The target was a glyoxalase/fosfomycin resistance/dioxygenase domain-containing protein from Actinomycetes.

Target sequence: MDASLDLVVLYTEQVEACREFYAHLGLPLVAEKHGDGPLHHAAVLANGTVVEIYPGTAGRTTDRLRLAFTVAAAADLPAGTHRLEDPDGRVVIVTAR

Starting nanobody, numbered sequentially along the chain: QVQLVETGGGLVQPGGSLRLSCTASGFPFFFNSLRWVRQAPGKGLEWLSGISSLGTSTTYADSVKGRFTISRDNAKNTLYLQMNSLQPDDTAVYFCAAPDPSNLDAESGDDAYGYWGQGTQVTVSS

Computed backbone of the complex, before any changes:
């Protein structure tokens, strides 16, 4: 049985900015709240991997992480491969098709 | 193709103000950080200020903190630098810069200045 990636959680002090960035990129983010935990956002990708945007505090964030996505091309993201930077300064590699 | 075009430079007296603009085309402006740098005559590039995608975080060099304000308007693909309390030491060519979106190996926080325009001259003289 081959390994698969099921969940990535991005802890950020800028939940709304990151939500807007990744939603604009094409991730199908929806708001979630589990029990007494904070409001956060989750997207289930086409392959079943879940990406979450979750609130963090100073010194308790994901910090440096590089992710790559394949997304649909758009007017502000033409077909091709792009090096983007999210609101926290993470490099995001995107192949737009 | 990527184009960055700086405008708004000119001659100003000490203590004066200018607002620089940088319009961008041909790259994913919404999805990237942007920065201002300058080059005084016979000197190297000096980083001045940076702004995150969506404009939620800004940083400044100590030499300009409190005097310069970076901002962006993503709907117009435009970056701004409001410069107040200008002094002769601020005389330089000012450039906006963006990371090279095709340089997939570059790390965030690098000093790599992938794209920049032709610059706009600011001269502070009495």

All structures and binding outcomes described here came from a predictive model, and none was measured.

## Round 1: S57→T

In the binder's CDR2, S57 only grazed target Q14 and P87. With S57→T, the design ranked about level with the starting sequence, which remained the parent sequence. T57 made the same marginal contacts, so its extra methyl group apparently found little to do.

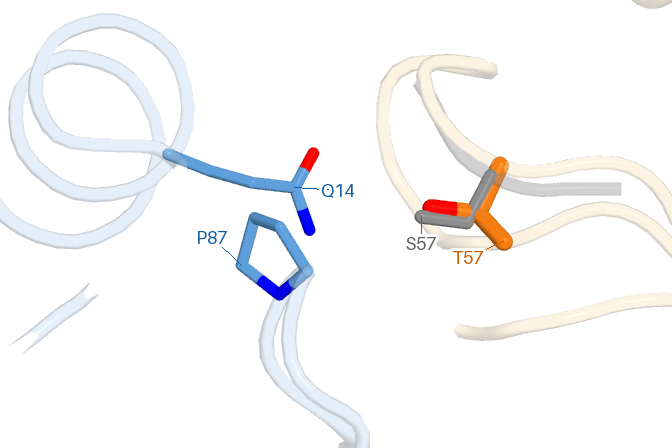
S57→T beside target Q14 and P87, with the old side chain in gray, the new one in orange and target residues in blue. Throughout, dashed lines are the polar contacts of just the one model drawn; the text goes by what most predictions agree on, which may be fewer bonds.

## Round 2: S57→R and P101→T

S57→R revisited that position, while P101→T replaced a CDR3 residue whose backbone hydrogen-bonded to the backbone of target R83. The pair was predicted to strengthen binding and was carried forward.

R57 lay against target Q14 and formed salt bridges with E13 and D88, while T101 kept the backbone bond. A long, positive side chain plausibly suited these acidic loops, but either change could have produced the gain.

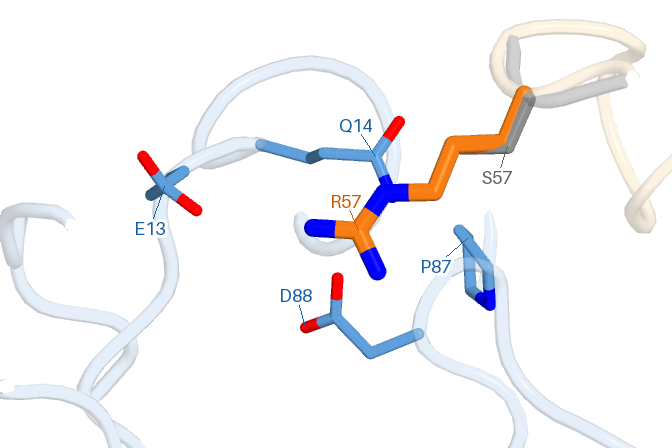
S57→R with target E13, Q14, P87 and D88.

## Round 3: S108→D

Binder S108 in CDR3 hydrogen-bonded to the backbone of target G89. S108→D left predicted binding essentially unchanged and was not kept.

D108 contacted target V91 and formed salt bridges with R64 and R66, but binder E107 lost its own bridge to R66. The neighboring acids may simply have competed for the same arginines.

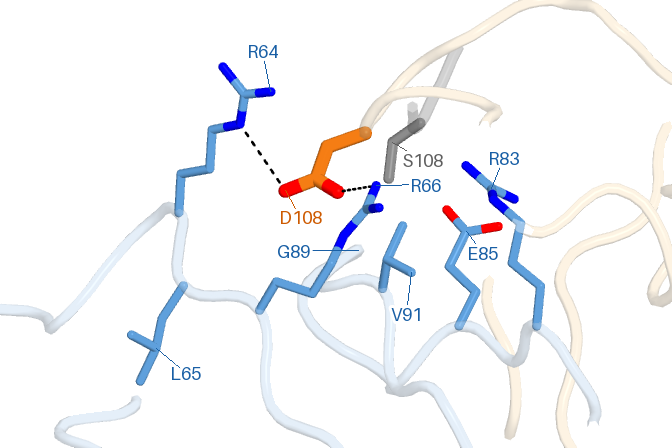
S108→D among target residues including R64, R66, G89 and V91.

## Round 4: N32→S and S53→I

Binder N32 in CDR1 touched target L84 and hydrogen-bonded to the E85 backbone. S53 in CDR2 sat against target F21 and bonded to the backbone of E85 and D86. With N32→S and S53→I, the design ranked far worse and was dropped.

S32 made no stable contact, and I53 kept only F21. Binder F31 and S33 also lost their bonds to target E85, and binder L54 came away from F21. Disruption of the hydrogen bonds along this target strand was a likely cause, though neither change was tested alone.

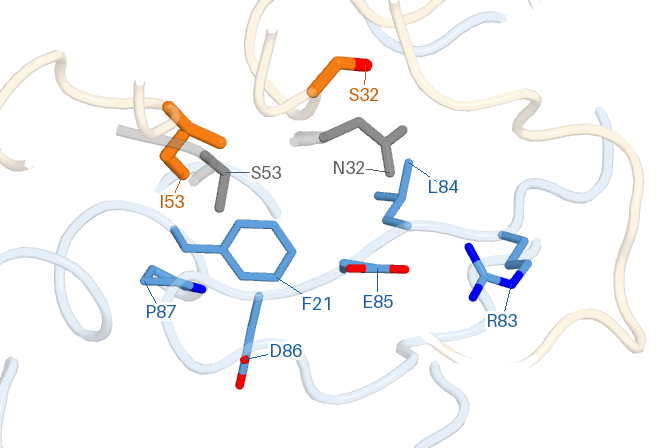
S53→I and N32→S with target F21 and the stretch from R83 to P87.

## Round 5: F31→I and R57→Q

Binder F31 nestled among target F21, H24, L25, L77 and L84, its backbone paired with that of E85. F31→I was combined with R57→Q, at the residue that reached target E13, Q14 and D88. The result was far less likely to bind, by the model, and the parent sequence stayed.

The nanobody could not be placed reliably, so there were no new contacts to interpret. Loss of the aromatic ring, the charge or both might have been responsible.

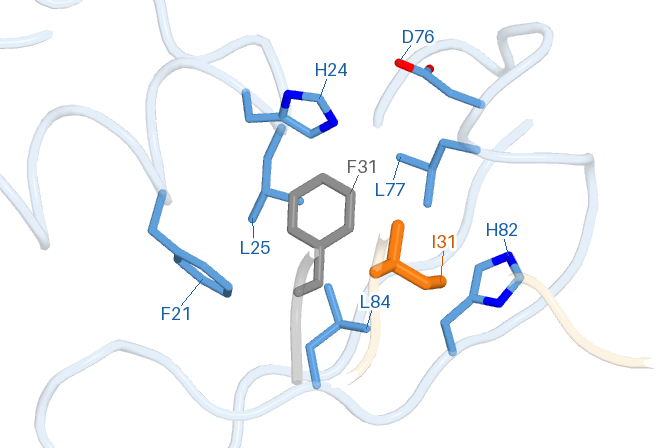
F31→I with target residues including F21, H24, L25, L77 and L84.

## Round 6: S53→Y and A106→Y

S53→Y replaced the serine beside target F21, E85 and D86. A106→Y replaced a CDR3 residue that rested on target R83 and hydrogen-bonded through its backbone to R66 and R83. This design was a much poorer predicted binder and was discarded.

Again, no dependable binding arrangement emerged. One or both sites may have lacked room for a tyrosine ring.

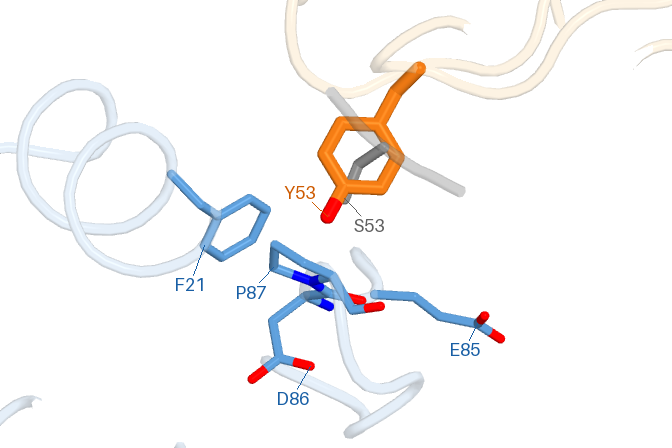
S53→Y with target F21, E85, D86 and P87.

## Round 7: L54→V

Binder L54 in CDR2 leaned on a target helix at A17, E20 and F21. L54→V ranked better, and valine entered the parent sequence.

V54 kept target A17 and F21, gave up E20 and added P87. Meanwhile, binder F30 gained contact with target E20 and F21. The shorter hydrophobic side chain probably fitted more neatly between helix and loop, letting CDR1 settle closer.

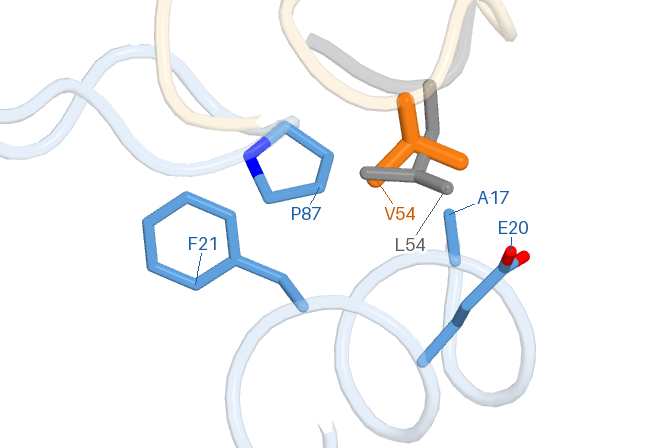
L54→V with target A17, E20, F21 and P87.

## Round 8: V54→L and R57→S

V54→L and R57→S restored two starting residues. In the parent sequence, V54 touched target A17, F21 and P87, while R57 met Q14 and paired with D88. The reversions were predicted to weaken binding and were not adopted.

L54 returned to its earlier contacts, binder F30 lost target F21, and S57 only brushed target Q14 and P87. Undoing the gain from valine could have explained the decline, so the arginine's contribution remained uncertain.

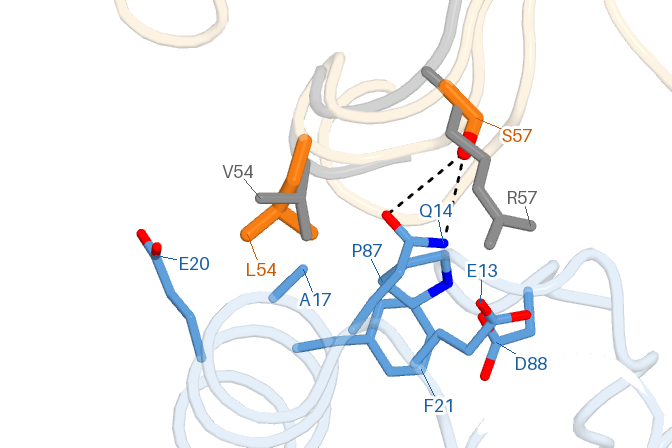
V54→L and R57→S with target E13, Q14, A17, E20, F21, P87 and D88.

## Round 9: F31→W

F31→W enlarged the binder ring held among target F21, H24, L25, L77 and L84. The design ranked worse, so phenylalanine stayed.

W31 touched the same residues and kept the backbone bond to target E85, although binder P28 lost contact with target L77. The contacts explained little, but the larger ring may have crowded a pocket that phenylalanine already filled well.

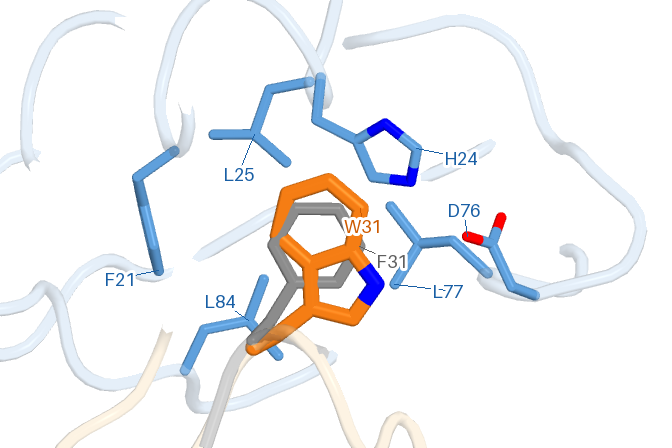
F31→W with target F21, H24, L25, D76, L77 and L84.

## Round 10: S52→R

Binder S52 in CDR2 rested against target P87. After S52→R, the design was about as likely to bind as before, by the model, and the parent sequence was retained.

R52 contacted target P87 and G89 and hydrogen-bonded to the backbone of P87 and D88. However, binder R57 lost its salt bridge to D88, suggesting an exchange of interactions on this loop with no net benefit.

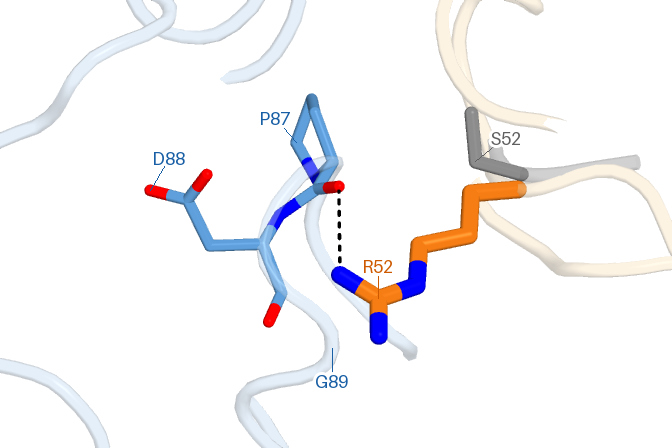
S52→R with target P87, D88 and G89.

## Round 11: F31→N and S53→M

F31→N put a polar amide where the binder's ring had occupied the pocket around target F21 and L84. S53→M replaced the serine bonded to the backbone of target E85 and D86. Together they were predicted to weaken binding greatly, and neither was kept.

The nanobody shifted. N31 touched only L84 in the pocket and bonded to the E85 backbone, while M53 lay against E85. Binder S33 lost its bond to E85, and V54 lost target A17. Binder F30 traded target E20 for D76, and T101 and N103 made new contacts with target R83. These additions apparently could not offset the lost packing and hydrogen bonds.

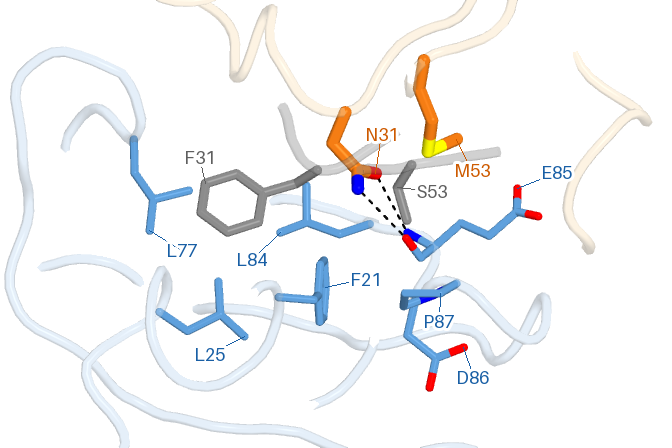
F31→N and S53→M with target F21, L25, L77 and L84 through P87.

## Round 12: R57→S and E107→D

R57→S replaced the binder residue contacting target Q14 and D88. E107→D shortened a CDR3 acid that formed salt bridges with target R64 and R66 and bonded through its backbone to R83. The ranking hardly moved, and the parent sequence stood.

D107 kept the salt bridges, and S57 hydrogen-bonded to target Q14. Unless the changes offset each other, the bridge to D88 mattered less than it had seemed to in round 2.

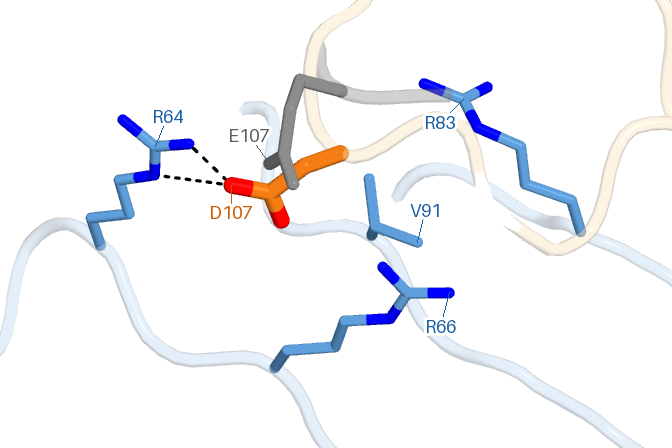
E107→D with target R64, R66, R83 and V91.

## Round 13: S33→L and R57→S

Binder S33 in CDR1 hydrogen-bonded to target E85. S33→L was paired with R57→S, again at the residue beside target Q14 and D88. This made a poorer predicted binder, which was set aside.

L33 pressed against E85 without a hydrogen bond, while binder S108 gained one to E85 and S57 bonded to Q14. Because R57→S had been tolerated in round 12, the bulky leucine was the likelier cause, though it was not tested alone.

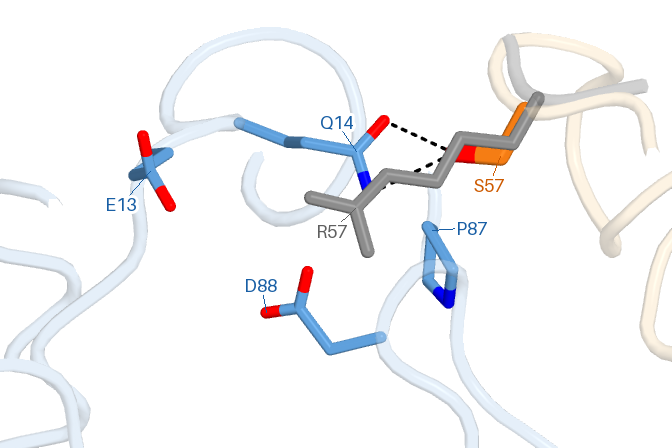
R57→S with target E13, Q14, P87 and D88.

## Round 14: S33→P

S33→P changed only the binder serine that bonded to target E85. By the model, the design was more likely to bind, and it became the parent sequence.

P33 rested against E85 without the hydrogen bond, so that bond was evidently dispensable. Leucine had also touched E85, and the contact alone did not explain the gain. Proline's compact ring may have fitted better, or its restricted backbone may have held CDR1 in a suitable shape.

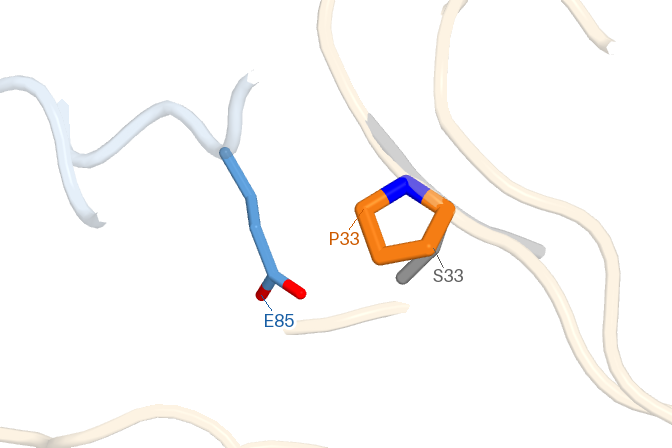
S33→P beside target E85.

## Round 15: E107→D

Binder E107 still paired with target R64 and R66 and bonded through its backbone to R83. On its own, E107→D ranked about the same and was not carried forward.

D107 kept the interactions with R64 and R83 but lost the bridge to R66. This basic patch seemed to accept either length of acid.

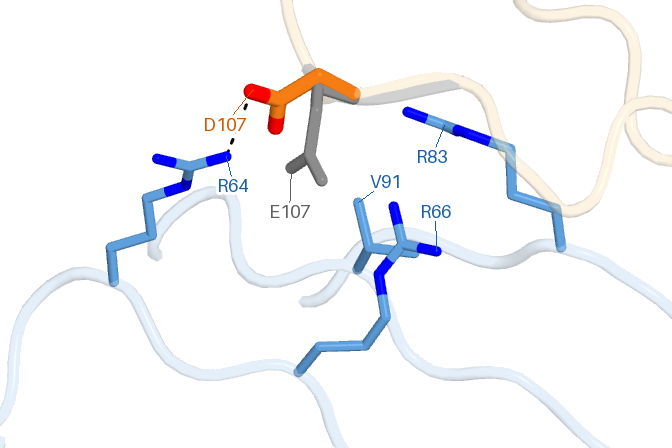
E107→D with target R64, R66, R83 and V91.

## Round 16: F31→N and S108→D

F31→N replaced the binder ring among target F21, H24, L25, L77 and L84, and S108→D replaced the serine bonded to the target G89 backbone. The design ranked far worse, leaving the parent sequence in place.

N31 kept F21, L84 and the backbone bond to target E85, but lost the rest of the pocket. Binder F30 also lost F21, while D108 formed a salt bridge with target R64. Since S108→D had been neutral in an earlier parent sequence, an underfilled hydrophobic pocket was the most likely explanation.

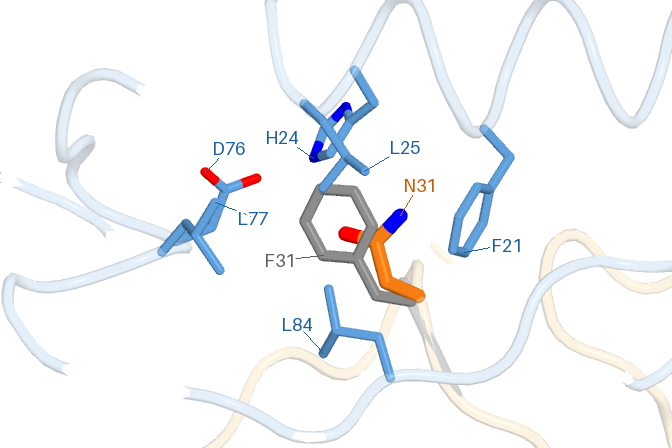
F31→N with target F21, H24, L25, D76, L77 and L84.

## Round 17: R57→N and A106→R

Binder R57 contacted target Q14 and D88, and the backbone of A106 bonded to target R66 and R83. R57→N with A106→R was predicted to weaken binding, and both were dropped.

N57 only skimmed Q14, and R106 kept just the bond to R83. Binder L104 lost target H82, while S108 gained contact with target E85. A large positive residue near the target's arginines may have unsettled CDR3, though the two changes could not be separated.

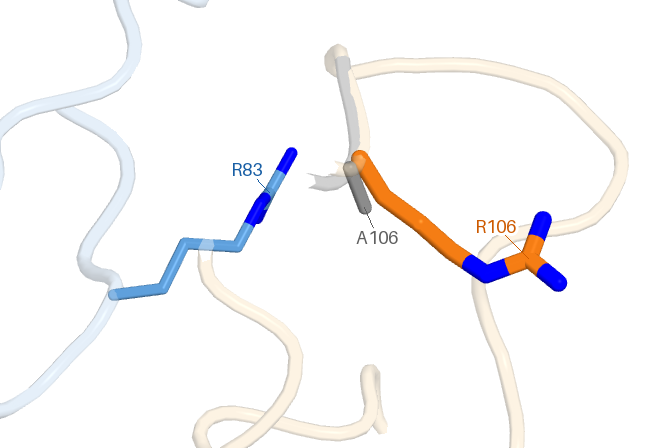
A106→R beside target R83.

## Round 18: F30→W and P33→G

Binder F30 lay along target E20, F21 and H24, and P33 touched target E85. F30→W and P33→G gave a far poorer predicted binder, so the parent sequence was unchanged.

W30 kept the same helix contacts, while G33 scarcely reached E85. Binder N32 gained a bond to the E85 backbone, and P28 lost target H82. These modest differences did not explain so large a decline. Glycine may have loosened CDR1, but the larger ring could also have contributed.

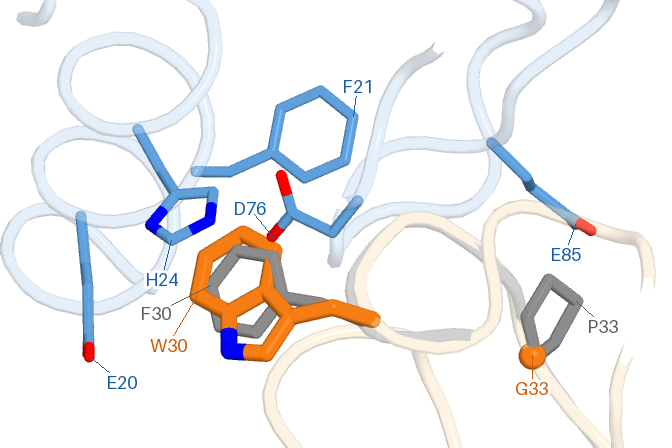
F30→W and P33→G with target E20, F21, H24, D76 and E85.

## The final design and the target's preferences

The best design was the parent sequence established in round 14, carrying S33→P, L54→V, S57→R and P101→T. It ranked far better than the starting nanobody, and its interface was predicted with confidence.

Final sequence: QVQLVETGGGLVQPGGSLRLSCTASGFPFFFNPLRWVRQAPGKGLEWLSGISSVGTRTTYADSVKGRFTISRDNAKNTLYLQMNSLQPDDTAVYFCAAPDTSNLDAESGDDAYGYWGQGTQVTVSS

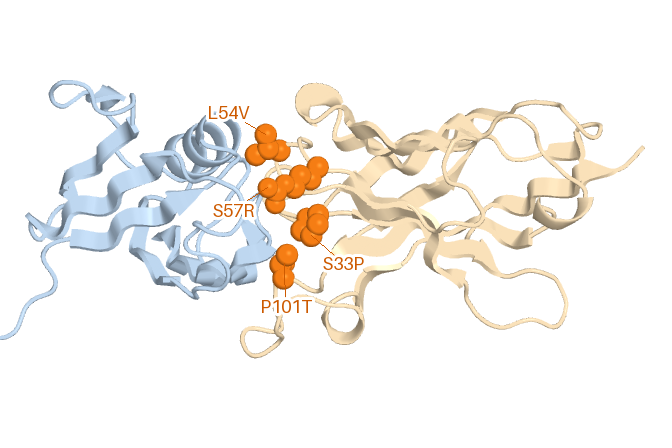
The whole final complex, with the target in pale blue, the binder in pale orange and side chains that differ from the start as orange spheres.

The predictions favored phenylalanine at binder position 31, in the pocket formed by target F21, H24, L25, L77 and L84, with binder P28 and F30 alongside. Nearby, they favored compact residues: proline at 33 against target E85, valine at 54 between the target helix and P87, and serine at 53 bonded to the target backbone.

In CDR3, the modelled interface used backbone hydrogen bonds to target R66 and R83, hydrophobic contact from binder L104, which was never varied, and an acid of either length at 107 facing the target's arginines. Binder positions 52, 57 and 108 tolerated some substitutions, and extra polar contacts there did not reliably help.

The predictions argued against tryptophan at binder position 31. On the less direct evidence of paired changes, they also disfavored isoleucine or asparagine at 31, bulky residues at 53 or 106, and leucine or glycine at 33.